Side-chain replacements in a minibinder against a MADF domain-containing protein

The target is a MADF domain-containing protein from Neoptera.

Target sequence: MMRWSEEETIRFVELYREKECLWKKSSAKYRNKNMRKAAEEDVVTKMGKQGFGVTELKQKIKIIRTTYNQEALKVKKSKISGAKPEDIYVPSIKWFGLMEEIMDNPTADNEGESMVRQNKLNSSSNKLHSYSCG

Starting binder sequence: QPSIYEKISLVYQLAKRKGPEIKEIVSEFFPIIIYDYIDLYYDDDDDDDDDEDIEDEILQLLEILIDFLQDQ

The two are predicted to dock like this:
Amino acid sequence: MMRWSEEETIRFVELYREKECLWKKSSAKYRNKNMRKAAEEDVVTKMGKQGFGVTELKQKIKIIRTTYNQEALKVKKSKISGAKPEDIYVPSIKWFGLMEEIMDNPTADNEGESMVRQNKLNSSSNKLHSYSCG
Amino acid sequence: QPSIYEKISLVYQLAKRKGPEIKEIVSEFFPIIIYDYIDLYYDDDDDDDDDEDIEDEILQLLEILIDFLQDQ
């Protein structure tokens, strides 16, 4: 993996957030392969990093999403009943809040689009506040 | 082979034995896992590249949950 400053990582997450077709699974654009490929190429171009192509982009997305989930679980565990404010875990990664909006947008994703994709998809709650307790 | 299904089942079995707060934490991840799992099977037009990334993410999240539950 190429060395990335925290500022470069934040910039990547901001670009990724702009490309809803890459993460917003309730959107019809999410299943549009031409739009997804164009979005991937645009992020690669805008990052402008040597050796950073579409393959590296996909790997970076996977790493960022996995890291977010690990940190989110630590936050949720630290908030179990009886926790004092000083015991609540605060992620040190500065892009955590940016990814939280991407990962914790169930109202837009689940309320409207889950009925369209109903076949096997369970109904997700639109209670965004219960997920944001981290 | 069907390791996603087996891991989902293990998460479920481990979580059943936990208190309501642990169950709620784990349940917040299940809609995400199930949604991705359906995409993996339902939309396979050009599936080799994107399907591997989706599968890897599901497996990693399930391992995170299994480890969490075993520590509780």

All structures and changes in binding described here are computed predictions, not measurements.

The first candidate carries D45E, in a binder loop where Asp45 has no lasting contact with the target. With this replacement, the binder is predicted to grip about as well as before, and the starting design remains the incumbent. The pose shifts, but the longer acid finds no steady partner either.

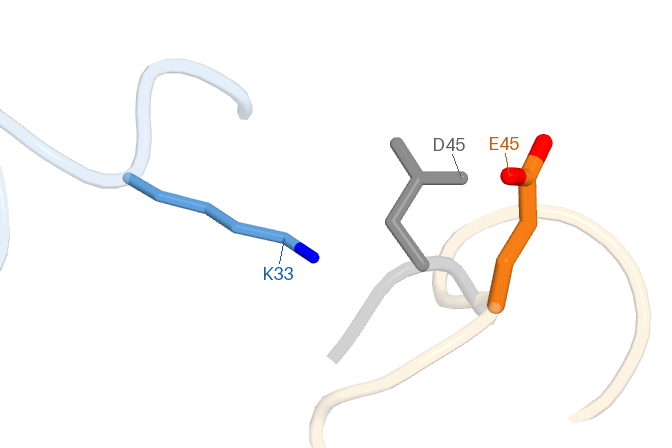
D45E near target Lys33, with the old side chain in gray, the new one in orange and the target in blue. The close-ups each come from a single predicted structure, whose polar contacts are dashed; some don't hold up in repeat predictions, and the text doesn't count them.

E57T replaces a helix 3 glutamate that forms a salt bridge with target Arg65. Carrying it, the binder is expected to bind far worse than the incumbent. No reliable pose emerges, plausibly because short, neutral threonine cannot pair with the arginine's charge.

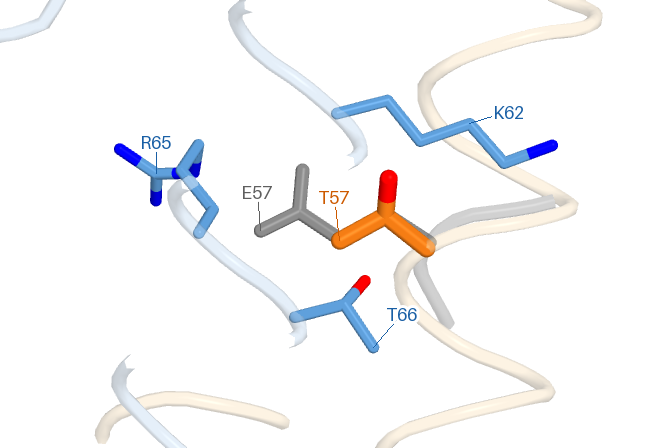
E57T beside target Lys62, Arg65 and Thr66.

The next candidate combines E21M, I38A and F68R. Binder Glu21 touches target Ile80 and hydrogen-bonds to the Ser81 backbone, Ile38 meets target Lys120 and Leu121, and Phe68 lies against target Leu73 and Lys77. We would expect binding far weaker than the incumbent's. The binder's placement becomes uncertain. An arginine near target Lys77 may be repelled, but the three effects cannot be separated.

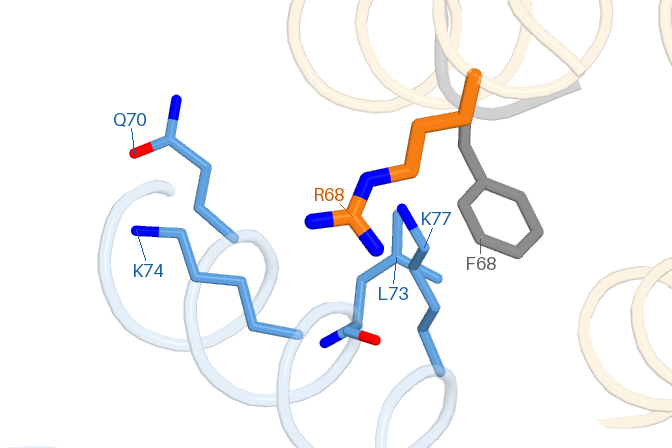
F68R, laid onto the incumbent's pose, with target Gln70, Leu73, Lys74 and Lys77.

I34S alters a helix 2 isoleucine that only grazes target Leu121. This variant is predicted to bind about as strongly as the incumbent, which stays. In a shifted pose, Ser34 has no steady partner and binder Glu21 gains a hydrogen bond to target Ser81. The isoleucine apparently contributes little.

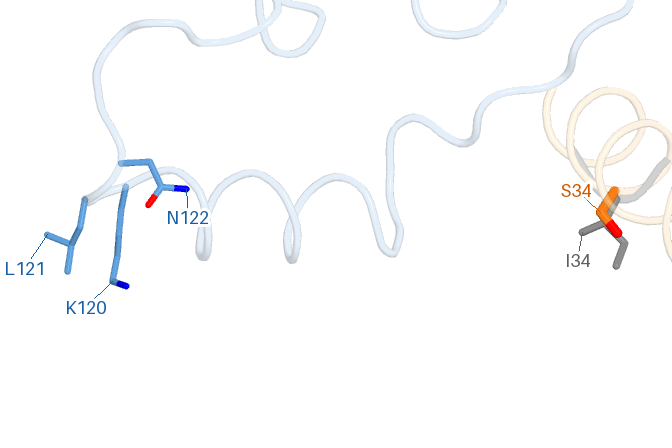
I34S near target Lys120, Leu121 and Asn122.

I64M changes a helix 3 residue resting on target Gln70. The computed verdict is that it stabilizes binding, and this candidate becomes the incumbent. Met64 reaches target Asn69 and Leu73 as well as Gln70, while the pose shifts and binder Tyr35 loses its hydrogen bond to the target Lys25 backbone. A longer, flexible side chain probably covers this stretch of helix better than branched isoleucine.

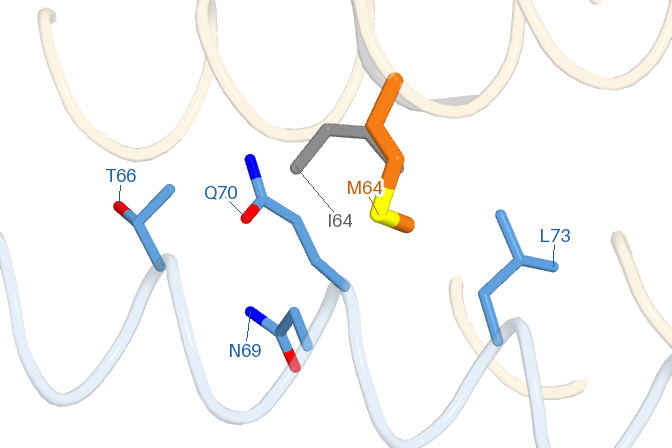
I64M with target Thr66, Asn69, Gln70 and Leu73.

E28L, F29Y and D53E come together. Binder Glu28 and Asp53 form salt bridges with target Lys76 and Lys62 respectively, and Phe29 sits among target Asn69, Ala72, Leu73 and Lys76. Predicted binding worsens greatly, and no dependable pose results. A lost charge pair, an added ring hydroxyl or a longer acid could each be responsible.

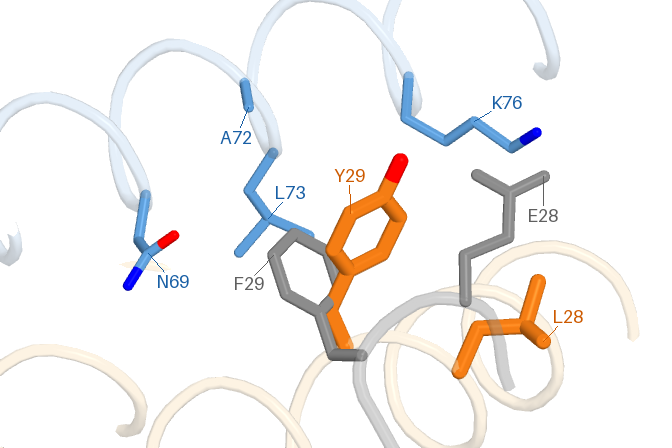
F29Y and E28L with target Asn69, Ala72, Leu73 and Lys76.

I25L moves the branch point of a helix 2 side chain that contacts target Lys76 and Ile80. With it, the modelled grip is far worse. The complex has no trustworthy arrangement to inspect, but since leucine is similarly hydrophobic, shape seems to matter here.

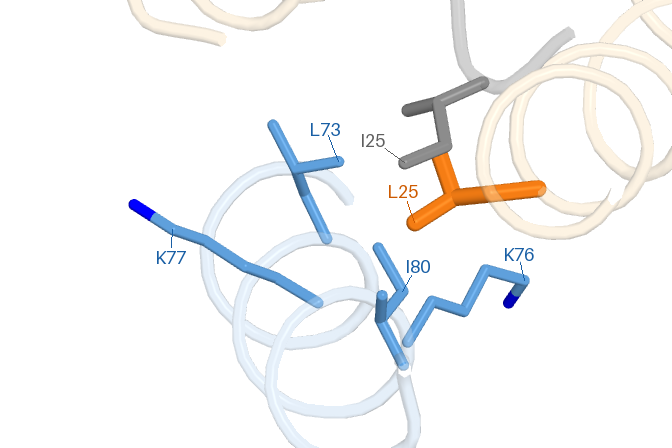
I25L with target Leu73, Lys76, Lys77 and Ile80.

L61F enlarges a helix 3 leucine lying against target Asn69. Carrying it, the binder is predicted to bind far worse than the incumbent. Phe61 still meets that asparagine, but the pose shifts. Despite some new contacts, binder Gln60 loses its hydrogen bond to target Thr66, and Asp56 its packing against target Lys62. The ring may be too bulky for the helix to sit as before.

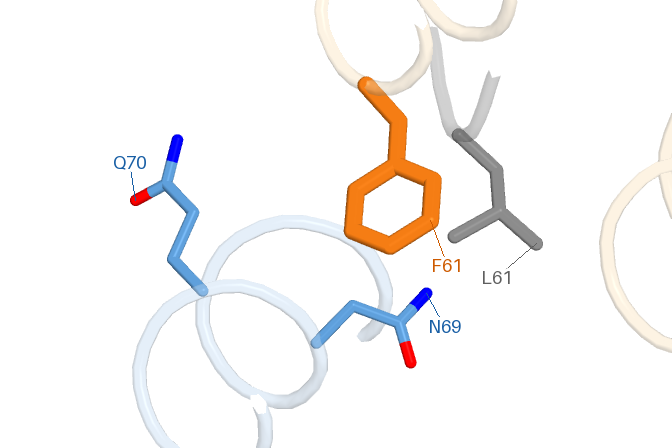
L61F beside target Asn69 and Gln70.

F29I removes the helix 2 ring that spans target Asn69, Ala72, Leu73 and Lys76. We would expect much weaker binding than the incumbent's. Ile29 keeps only target Asn69 and Leu73, and as the pose shifts and contacts rearrange, binder Glu28 stops resting on target Lys76. Isoleucine probably lacks the reach to cover this patch.

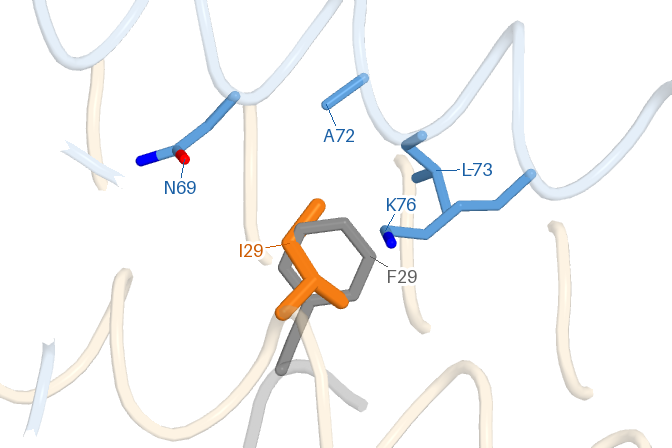
F29I with target Asn69, Ala72, Leu73 and Lys76.

I25Y puts an aromatic ring where isoleucine meets target Lys76 and Ile80. This variant is predicted to bind far less strongly, with no settled pose. Taken with the leucine result, this suggests a site fitted to isoleucine's compact, beta-branched shape.

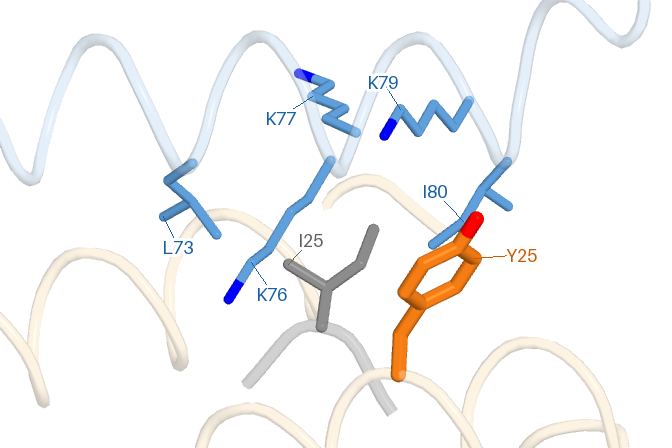
I25Y with target Leu73, Lys76, Lys77, Lys79 and Ile80.

Another candidate joins Y35E, E55V and D56E. Binder Tyr35 touches target Pro106 and Thr107, Glu55 has no steady partner, and Asp56 forms a salt bridge with target Lys62. The combination is computed to destabilize binding. In a shifted pose, Glu35 only brushes target Lys25, neither Val55 nor Glu56 holds a contact, and Glu21 loses its hydrogen bond to the target Ser81 backbone. The broken salt bridge is one possible cause.

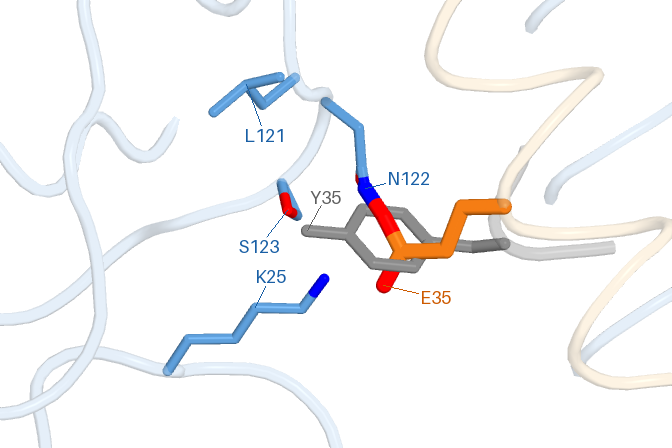
Y35E, with the old binder laid onto the new pose, near target Lys25, Leu121, Asn122 and Ser123.

Y35E appears again, now with I8L and E24A. Binder Tyr35 lies on target Pro106 and Thr107, while Ile8 and Glu24 make no lasting target contact. Predicted binding improves, and all three replacements pass into the new incumbent. Leu8 and Ala24 stay off the target, and Glu35 settles against target Lys25. Binder Asp36 and Asp43 gain salt bridges to target Arg65 and Lys33 respectively, and Tyr42 meets target Arg31. An acid may suit this basic region, but Y35E also occurs in the preceding candidate and cannot take the credit alone.

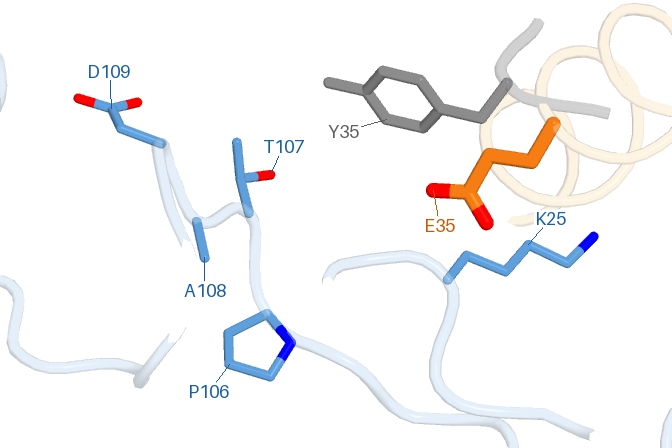
Y35E with target Lys25, Pro106, Thr107, Ala108 and Asp109.

I25E, F29W and E35W all fall on helix 2. Binder Ile25 contacts target Lys76 and Ile80, Phe29 the patch around target Leu73, and Glu35 target Lys25. With these replacements, the predicted grip is far worse. The binder adopts a different pose, in which Trp29 touches target Leu73 and Lys76 but Glu25 and Trp35 have no steady partners. Lost hydrophobic packing at position 25 may contribute.

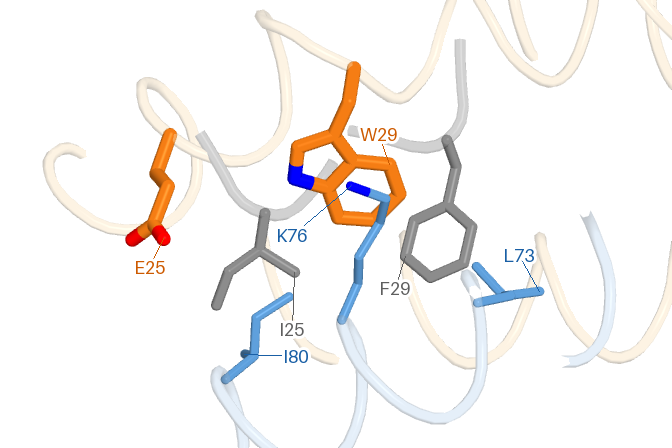
F29W and I25E, with the old binder laid onto the new pose, near target Leu73, Lys76 and Ile80.

E21Q, D46N and E57D alter three binder acids. Glu21 hydrogen-bonds to the target Ser81 backbone, Asp46 is an unengaged loop residue, and Glu57 pairs with target Arg65. Carrying them, the binder is expected to bind worse than the incumbent. Gln21 keeps the hydrogen bond and Asn46 stays free, but Asp57 merely skims target Lys62 and Arg65, and binder Asp36 and Asp39 each lose a salt bridge. As with E57T, insufficient reach at position 57 is a plausible reason, though it is not isolated here.

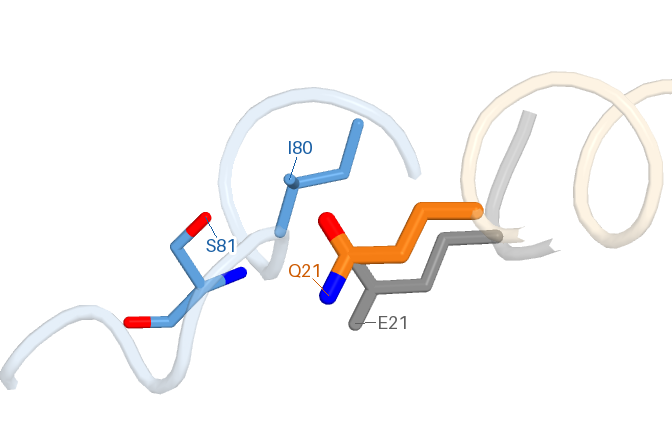
E21Q beside target Ile80 and Ser81.

D53Q neutralizes a helix 3 aspartate paired with target Lys62. This variant is predicted to bind much less strongly. Gln53 rests on target Gln59 instead, and binder Tyr42, Asp43 and Asp56 lose contacts too. The charge pair probably helps hold the wider interface in register.

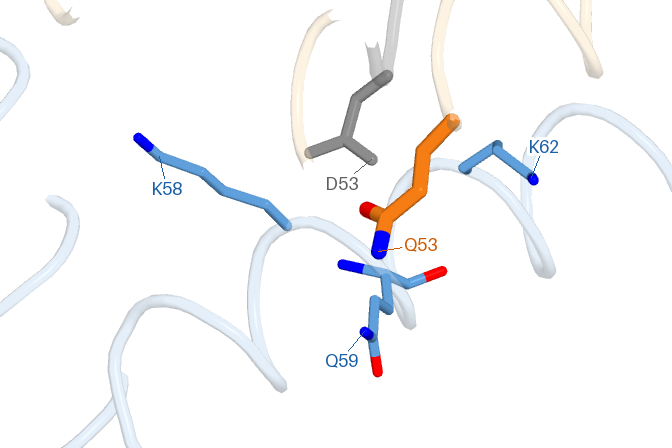
D53Q with target Lys58, Gln59 and Lys62.

D36L replaces a helix 2 aspartate that forms salt bridges with target Lys25 and Arg65. Predicted binding improves, and the candidate becomes the incumbent. Leu36 makes only glancing contact with target Arg65, while binder Asp39 and Asp43 lose salt bridges to target Lys25 and Lys33. The contacts do not explain the gain, although leucine's greater preference for helices might help.

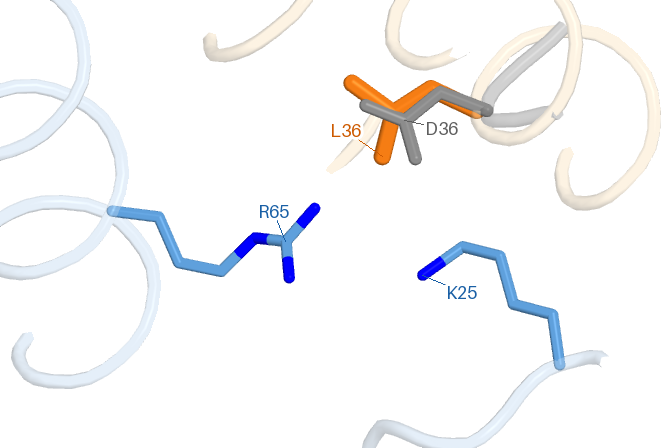
D36L with target Lys25 and Arg65.

The best design overall carries I8L, E24A, Y35E, D36L and I64M. It is predicted to bind far better than the starting design, through a confidently modelled interface.

Final binder sequence: QPSIYEKLSLVYQLAKRKGPEIKAIVSEFFPIIIELYIDLYYDDDDDDDDDEDIEDEILQLLEMLIDFLQDQ

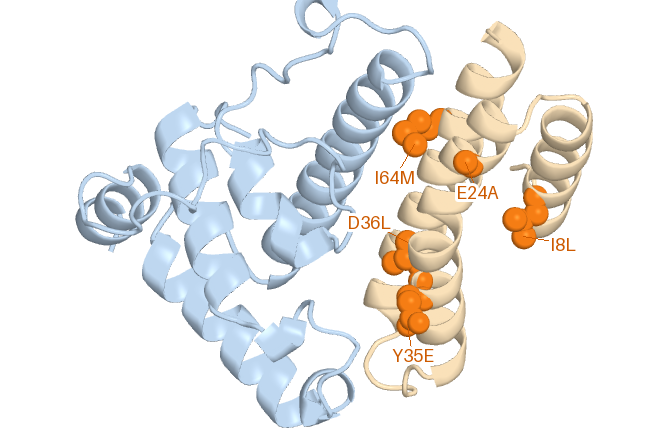
The final complex, with the target in pale blue, the binder in pale orange and the replaced side chains as orange spheres.

The predictions favor a binder that fits hydrophobic side chains closely to the target surface from Asn69 to Ile80. That means isoleucine at binder position 25, phenylalanine at 29, leucine at 61 and a long, flexible methionine at 64. Binder Phe68 and Glu28 also meet this surface, although neither is tested alone.

They also favor acids facing the target's basic residues, above all Asp53 opposite target Lys62 and the longer Glu57 opposite target Arg65, with binder Asp56 sharing that lysine. Not every salt bridge is needed, since binder position 36 does better with leucine, and positions 34 and 45 tolerate the replacements tried. The changes to avoid are reshaping binder Ile25, shrinking Phe29, enlarging Leu61 and removing the charge at 53 or 57.